The target was a bacterial transglycosylase SLT domain-containing protein.

Target sequence: MVKFDKYLSKYSKRYFGPDFDWRYFKAQAIAESRLKATARSRVGAVGLMQIMPETFKEITKKNPYIKGNRNQPRWNIAAGIYYNRTIWNLWKADRPFQDRLNFMFGSYNAGKGNILKAQRIAKKRGFNQNYWNAIEISLPNVTGRRSRETIDYVKKINEIKGVLR

Starting minibinder sequence: SNKKLKKIIKKLKKLASEFDDFMFDAFKAAKKGGKGDEKLEERFDELIEDIYMALDELEDELEEADD

A model of the two together, with the target as the first chain:
Amino acid sequence: MVKFDKYLSKYSKRYFGPDFDWRYFKAQAIAESRLKATARSRVGAVGLMQIMPETFKEITKKNPYIKGNRNQPRWNIAAGIYYNRTIWNLWKADRPFQDRLNFMFGSYNAGKGNILKAQRIAKKRGFNQNYWNAIEISLPNVTGRRSRETIDYVKKINEIKGVLR
Amino acid sequence: SNKKLKKIIKKLKKLASEFDDFMFDAFKAAKKGGKGDEKLEERFDELIEDIYMALDELEDELEEADD
């Protein structure tokens, strides 16, 4: 399905630059919603990037270029990719590109605060806290059983990205 | 720039969102009552996606025309 590719590409270029592979965000949208603009979660996440109402409100307050409603594919995608950029900027310590992606996607799912806590635990245990495998080991101590959802989410995105053309 | 057309598009986008929300609740209620229709829900999903994309594309074209 290529219906939403132009907006995934457009906003990836805008917020991550022309050299970033926008298909990571396509893989994320597939993992979030199966590319269904009408997708709704039990807790009120909506659309291709599964944006919570309070998250969309926060985004539009900080970035007046993003407007419209979170039901709309253009603005749902723009918001999701912008939010990923704010998360990406948090994880500026030196780490492999793949690990920085995994930190970003994990933070998108679990919240950046929970990943920060997992990172602190990993460091105290003597793991290299800049690698995603250290977060996988430590996140259960922060979010319990819900850590499985986050770990599987990141794994699913990478699996989908690996088969996109 | 056509400010009147932009206002009309904004109203159509709001109405599309309200339609989406209404139909979501209607499908949910139908399933709860044992009267769910997965084919109708799929057709609605396709319809609303087409409406959203058409409105988004027109809005995007109007923004480019302002350059």

All structures and binding effects described here were inferred by computation, not measured.

## Step 1: S17→L

With S17→L in its first helix, the binder was predicted to hold the target more loosely. The serine had hydrogen-bonded to target N71, which a leucine side chain cannot do. That loss was a plausible cause, although the variant could not be placed reliably. The starting design remained the parent sequence.

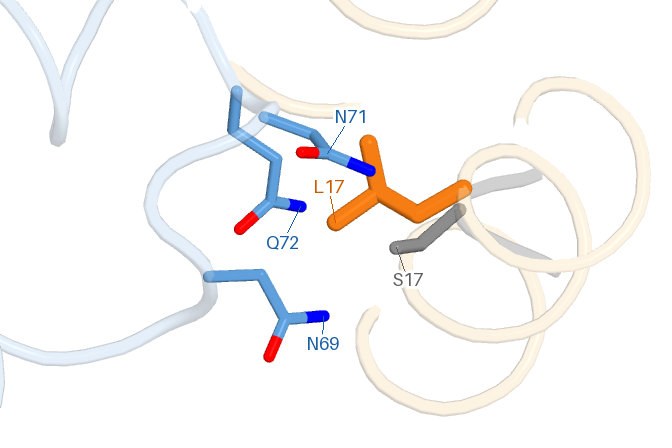
S17→L overlaid on the parent pose near target N69, N71 and Q72, with the old side chain gray, the new one orange and target residues blue. Here and below, any dashes link polar atoms that lie close in one sampled model; only those that persist from model to model count as bonds in the text.

## Step 2: K13→Q

In the case of K13→Q, affinity was expected to decrease. The lysine, in binder helix 1, had rested against target Q72. Glutamine could in principle pair with that amide, but the modelled complex was too uncertain to explain the decline. The mutation was dropped.

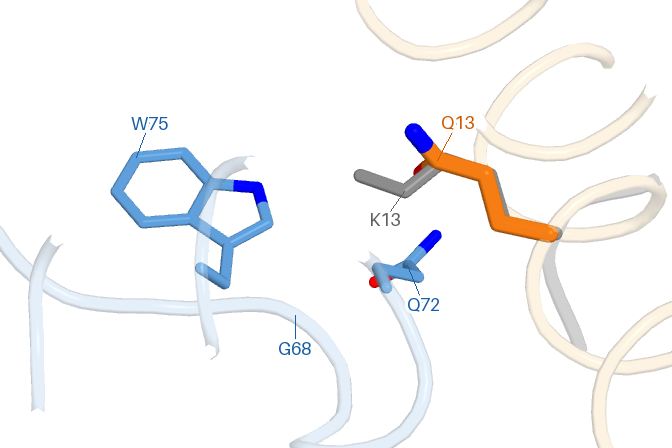
K13→Q overlaid on the parent pose near target G68, Q72 and W75.

## Step 3: D56→S/D60→L

Between D56→S/D60→L and the parent sequence, the predicted advantage lay with the parent. In binder helix 2, D56 had contacted target Y7 and R74, while D60 formed salt bridges with target K10 and R74. Removing both acids probably spoiled the match to this basic patch, though their separate effects were unresolved.

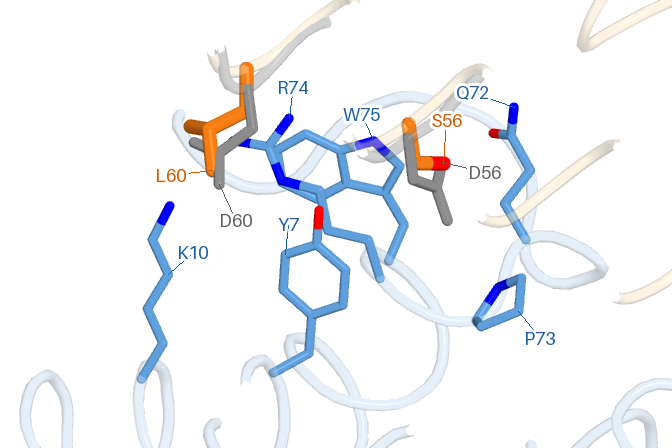
D56→S/D60→L overlaid on the parent pose near target Y7, K10 and R74.

## Step 4: E57→K

For E57→K, computed binding went down. This helix 2 glutamate had only grazed target K6 and Y7. No dependable structure emerged, but a positive charge near target K6 may have been repelled even without close contact. The glutamate stayed.

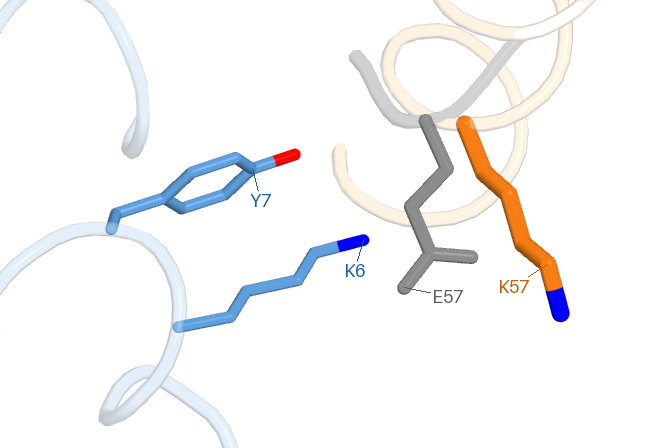
E57→K beside target K6 and Y7.

## Step 5: E49→K/D56→E

Once E49→K/D56→E was introduced, the binder was modelled as binding less tightly. Its E49, in helix 2, had formed a salt bridge with target K3 and a hydrogen bond to the backbone of target A37. Charge reversal would oppose both, but the longer acid at binder position 56 could also have fitted poorly. Neither mutation was kept.

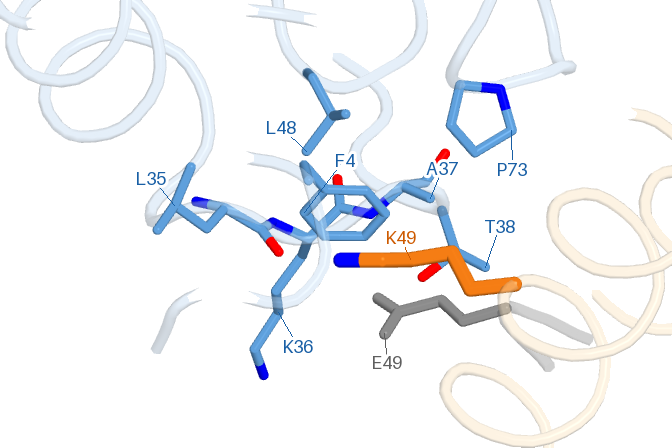
E49→K overlaid on the parent pose near target F4, K36, A37 and T38.

## Step 6: E49→D

With E49→D, affinity was likewise predicted to fall, and the binder's placement was uncertain. Aspartate preserved the charge but was one methylene shorter, suggesting that the binder needed glutamate's reach to engage both target K3 and the A37 backbone.

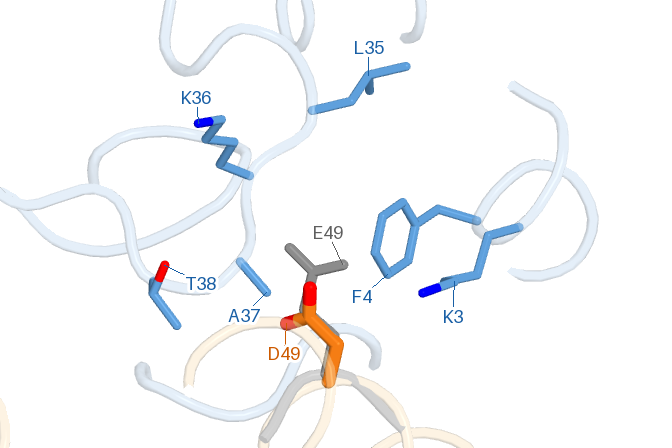
E49→D overlaid on the parent pose near target K3, F4 and A37.

## Step 7: D20→H

Set against the parent sequence, D20→H came second in predicted binding. The helix 1 aspartate had formed a salt bridge with target R40. Histidine, largely neutral, presumably gave up that attraction without a useful replacement, though its contacts could not be established.

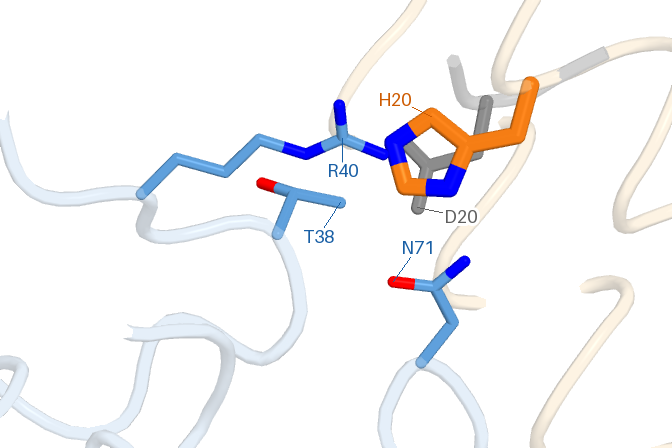
D20→H beside target T38, R40 and N71.

## Step 8: M53→Y

For M53→Y, modelled binding weakened. The methionine in binder helix 2 had nestled among target K3, F4, Y7 and P73. A flexible, nonpolar chain may have suited this surface better than a rigid phenol ring, although no trustworthy structure showed a clash. Methionine was retained.

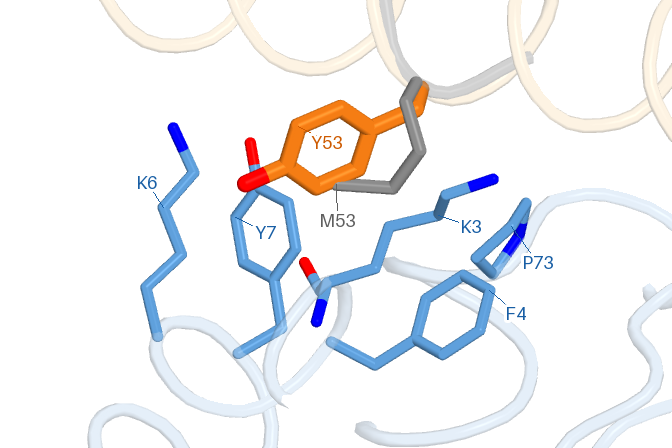
M53→Y overlaid on the parent pose near target K3, F4, Y7 and P73.

## Step 9: S17→D/E59→L

Carrying S17→D/E59→L, the binder was predicted to grip more loosely. Aspartate could not donate a hydrogen bond to target N71 as serine could, and leucine in helix 2 could not reproduce the glutamate's salt bridge to target R74 or hydrogen bond to W75. Either change might have been responsible, and both were discarded.

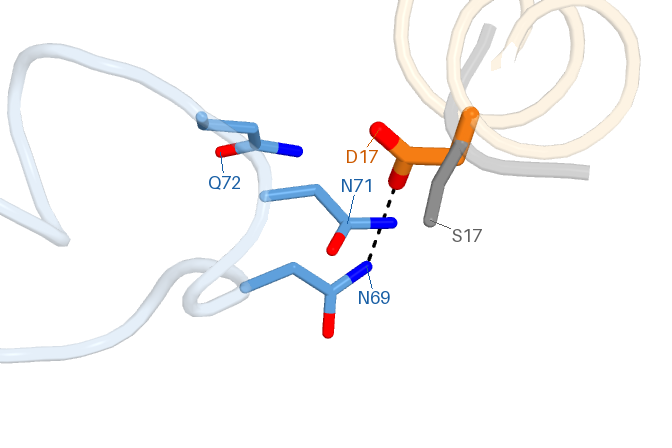
S17→D beside target N69, N71 and Q72.

## Step 10: K13→R/E59→Q

In the case of K13→R/E59→Q, expected affinity declined. Arginine brought a bulkier group to the position facing target Q72, while glutamine removed the charge that had paired with target R74. Without a credible complex, these possible causes could not be distinguished. The parent sequence stood.

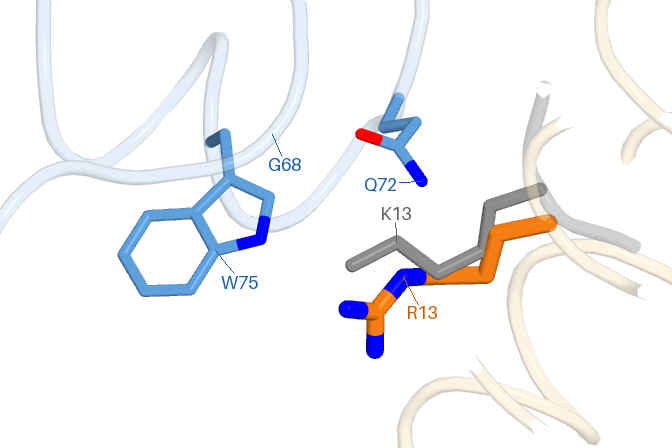
K13→R beside target G68, Q72 and W75.

## Step 11: D20→Q/D37→N

Between D20→Q/D37→N and the parent sequence, the predicted advantage went to the variant. Binder residue 20 exchanged its salt bridge with target R40 for packing against target T38 and N71, and binder S17 gained a backbone hydrogen bond to N71. Residue 37, in a binder loop, made no persistent target contact before or after.

The longer, flexible amide at position 20 was thus the likelier contributor, perhaps fitting where histidine had not, but neither mutation was tested alone. The variant became the parent sequence.

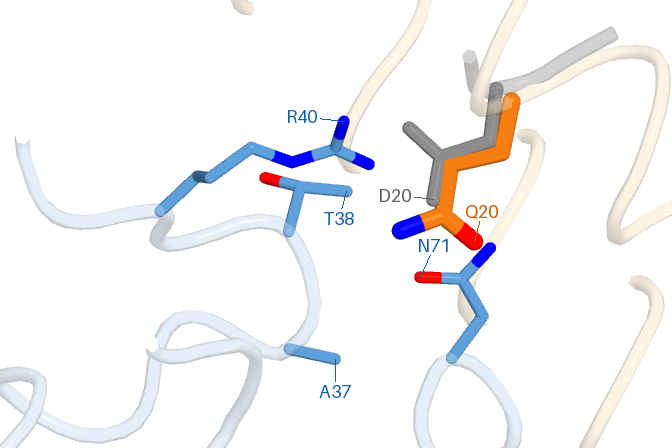
D20→Q beside target A37, T38, R40 and N71.

## Step 12: F24→Q/D56→Q

For F24→Q/D56→Q, computed binding dropped sharply. Binder F24, in helix 1, had lain against target R40, while binder D56 hydrogen-bonded to target Y7 and touched R74. The variant had no well-defined placement, but losing an aromatic face beside one arginine and a negative charge beside the other could each have been costly. It was set aside.

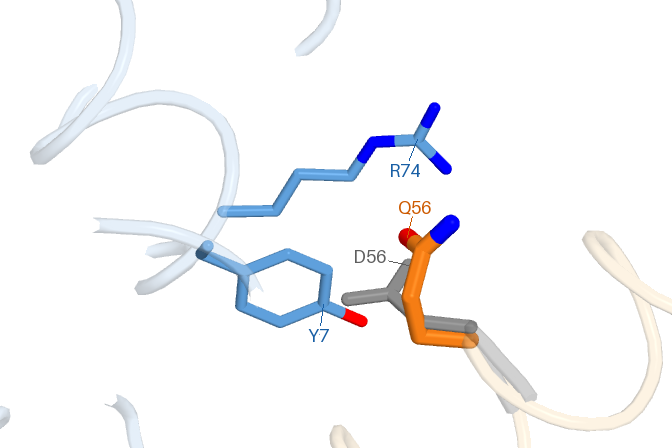
D56→Q overlaid on the parent pose near target Y7 and R74.

## Step 13: S17→T

Once S17→T was made, the binder was expected to bind more loosely. In the parent sequence, the serine now hydrogen-bonded to target N69 and N71. Threonine kept the hydroxyl, so its added methyl may have crowded this loop. Its contacts were unresolved, but limited room would also fit the leucine and aspartate results. Serine stayed.

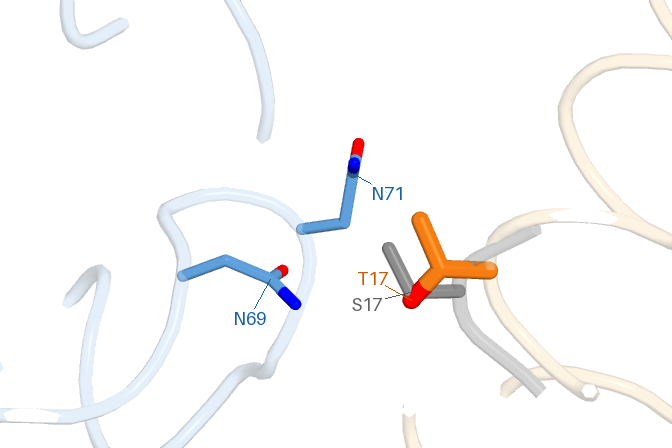
S17→T beside target N69 and N71.

## Step 14: Y52→L/D56→M

With Y52→L/D56→M, affinity was predicted to fall steeply. The tyrosine in binder helix 2 had spread across target N71, Q72 and P73. Leucine offered less surface, and methionine lacked the aspartate's polar character beside target Y7 and R74. Both explanations remained conjecture without a reliable structure, and neither mutation was retained.

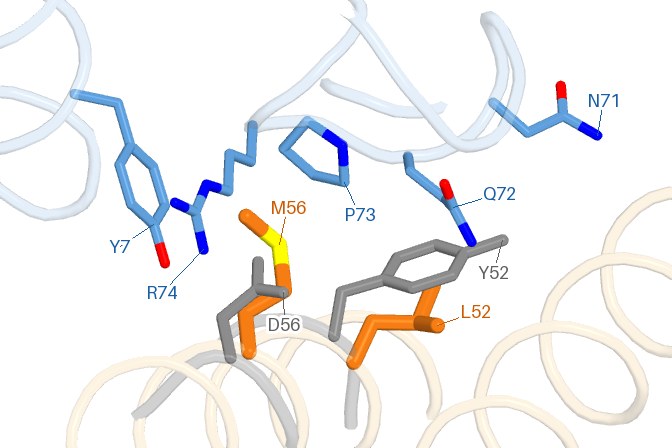
Y52→L/D56→M overlaid on the parent pose near target Y7, N71, Q72, P73 and R74.

## Step 15: K13→N

Compared with the parent sequence, K13→N held a large advantage in predicted binding. The lysine had by now only brushed target Q72, whereas asparagine packed against it and formed a hydrogen bond. Elsewhere, binder D56 gained a salt bridge with target R74.

The short amide apparently met Q72 at a favorable distance. This could explain why the longer glutamine had not helped, although it was tested in an earlier parent sequence. The mutation was carried forward.

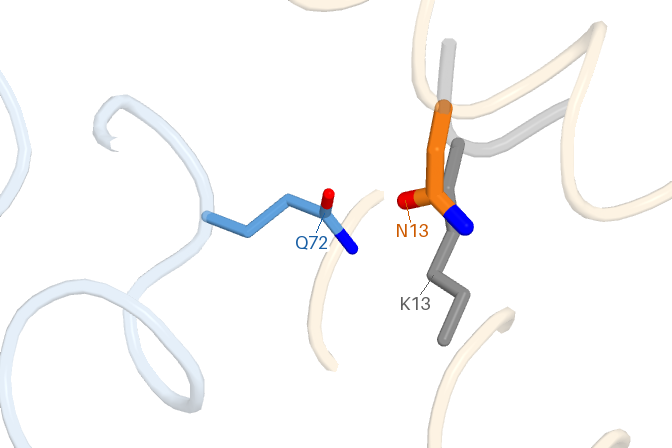
K13→N beside target Q72.

## Step 16: N13→S/D45→H

For N13→S/D45→H, modelled binding went down by a wide margin. Serine still touched target Q72 but lost the hydrogen bond, while histidine in helix 2 preserved the aspartate's hydrogen bond and packing with target T38.

Binder D56 also traded its Y7 hydrogen bond and R74 salt bridge for hydrogen bonds to target Q72 and the R74 backbone, and binder M53 gained contact with target P73. Losing the amide at position 13 was a plausible cause, but a contribution from histidine could not be excluded. Both mutations were dropped.

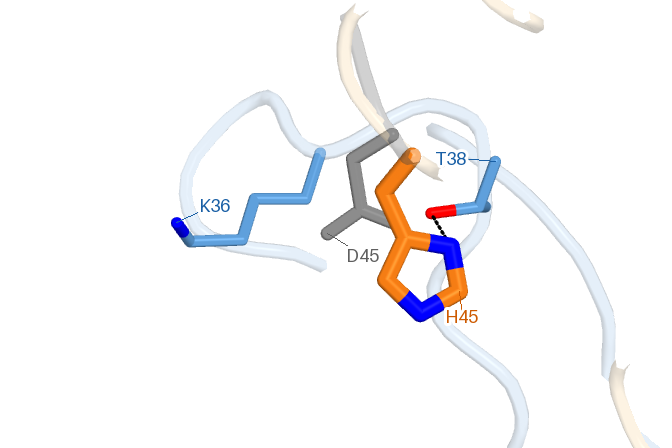
D45→H beside target K36 and T38.

## What the predictions favored

The best design carried K13→N/D20→Q/D37→N. Its interface was modelled with confidence, and its predicted binding far exceeded that of the starting design.

Final sequence: SNKKLKKIIKKLNKLASEFQDFMFDAFKAAKKGGKGNEKLEERFDELIEDIYMALDELEDELEEADD

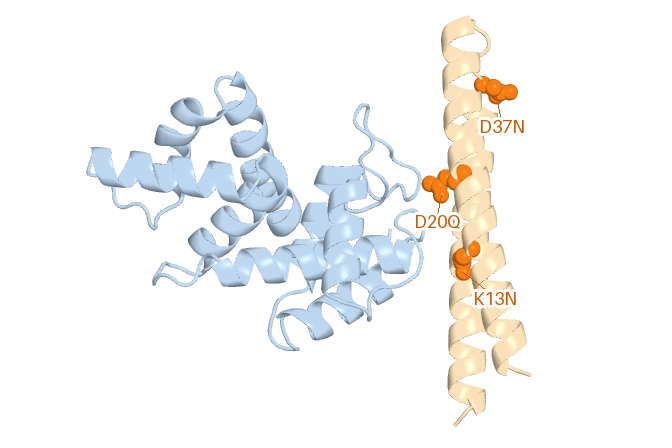
The final complex, with the target pale blue, the binder pale orange and side chains that differed from the start as orange spheres.

Along binder helix 1, the predictions favored neutral hydrogen-bonding groups facing the target loop from N69 to Q72: asparagine at 13, serine at 17 and, less certainly, glutamine at 20. Binder D21 and F24 met target R40 with an acid and an aromatic ring, though neither was tested individually.

Along helix 2, they favored a packing center surrounded by acids. Binder Y52 covered target N71 to P73, and the flexible binder M53 lay against target F4 and Y7. Around them, binder E49 and D50 paired with target K3, E57 with target K6, and D56 and D60 with target R74, while D45 hydrogen-bonded to target T38. Every variant replacing D56 fared worse, although each carried a second mutation.

The changes to avoid, according to these predictions, were reversing or removing the helix 2 charges facing basic target residues, shortening E49, enlarging S17 and putting a bulky ring such as tyrosine at 53. Side-chain size appeared to matter alongside chemistry, since even conservative substitutions lowered predicted affinity.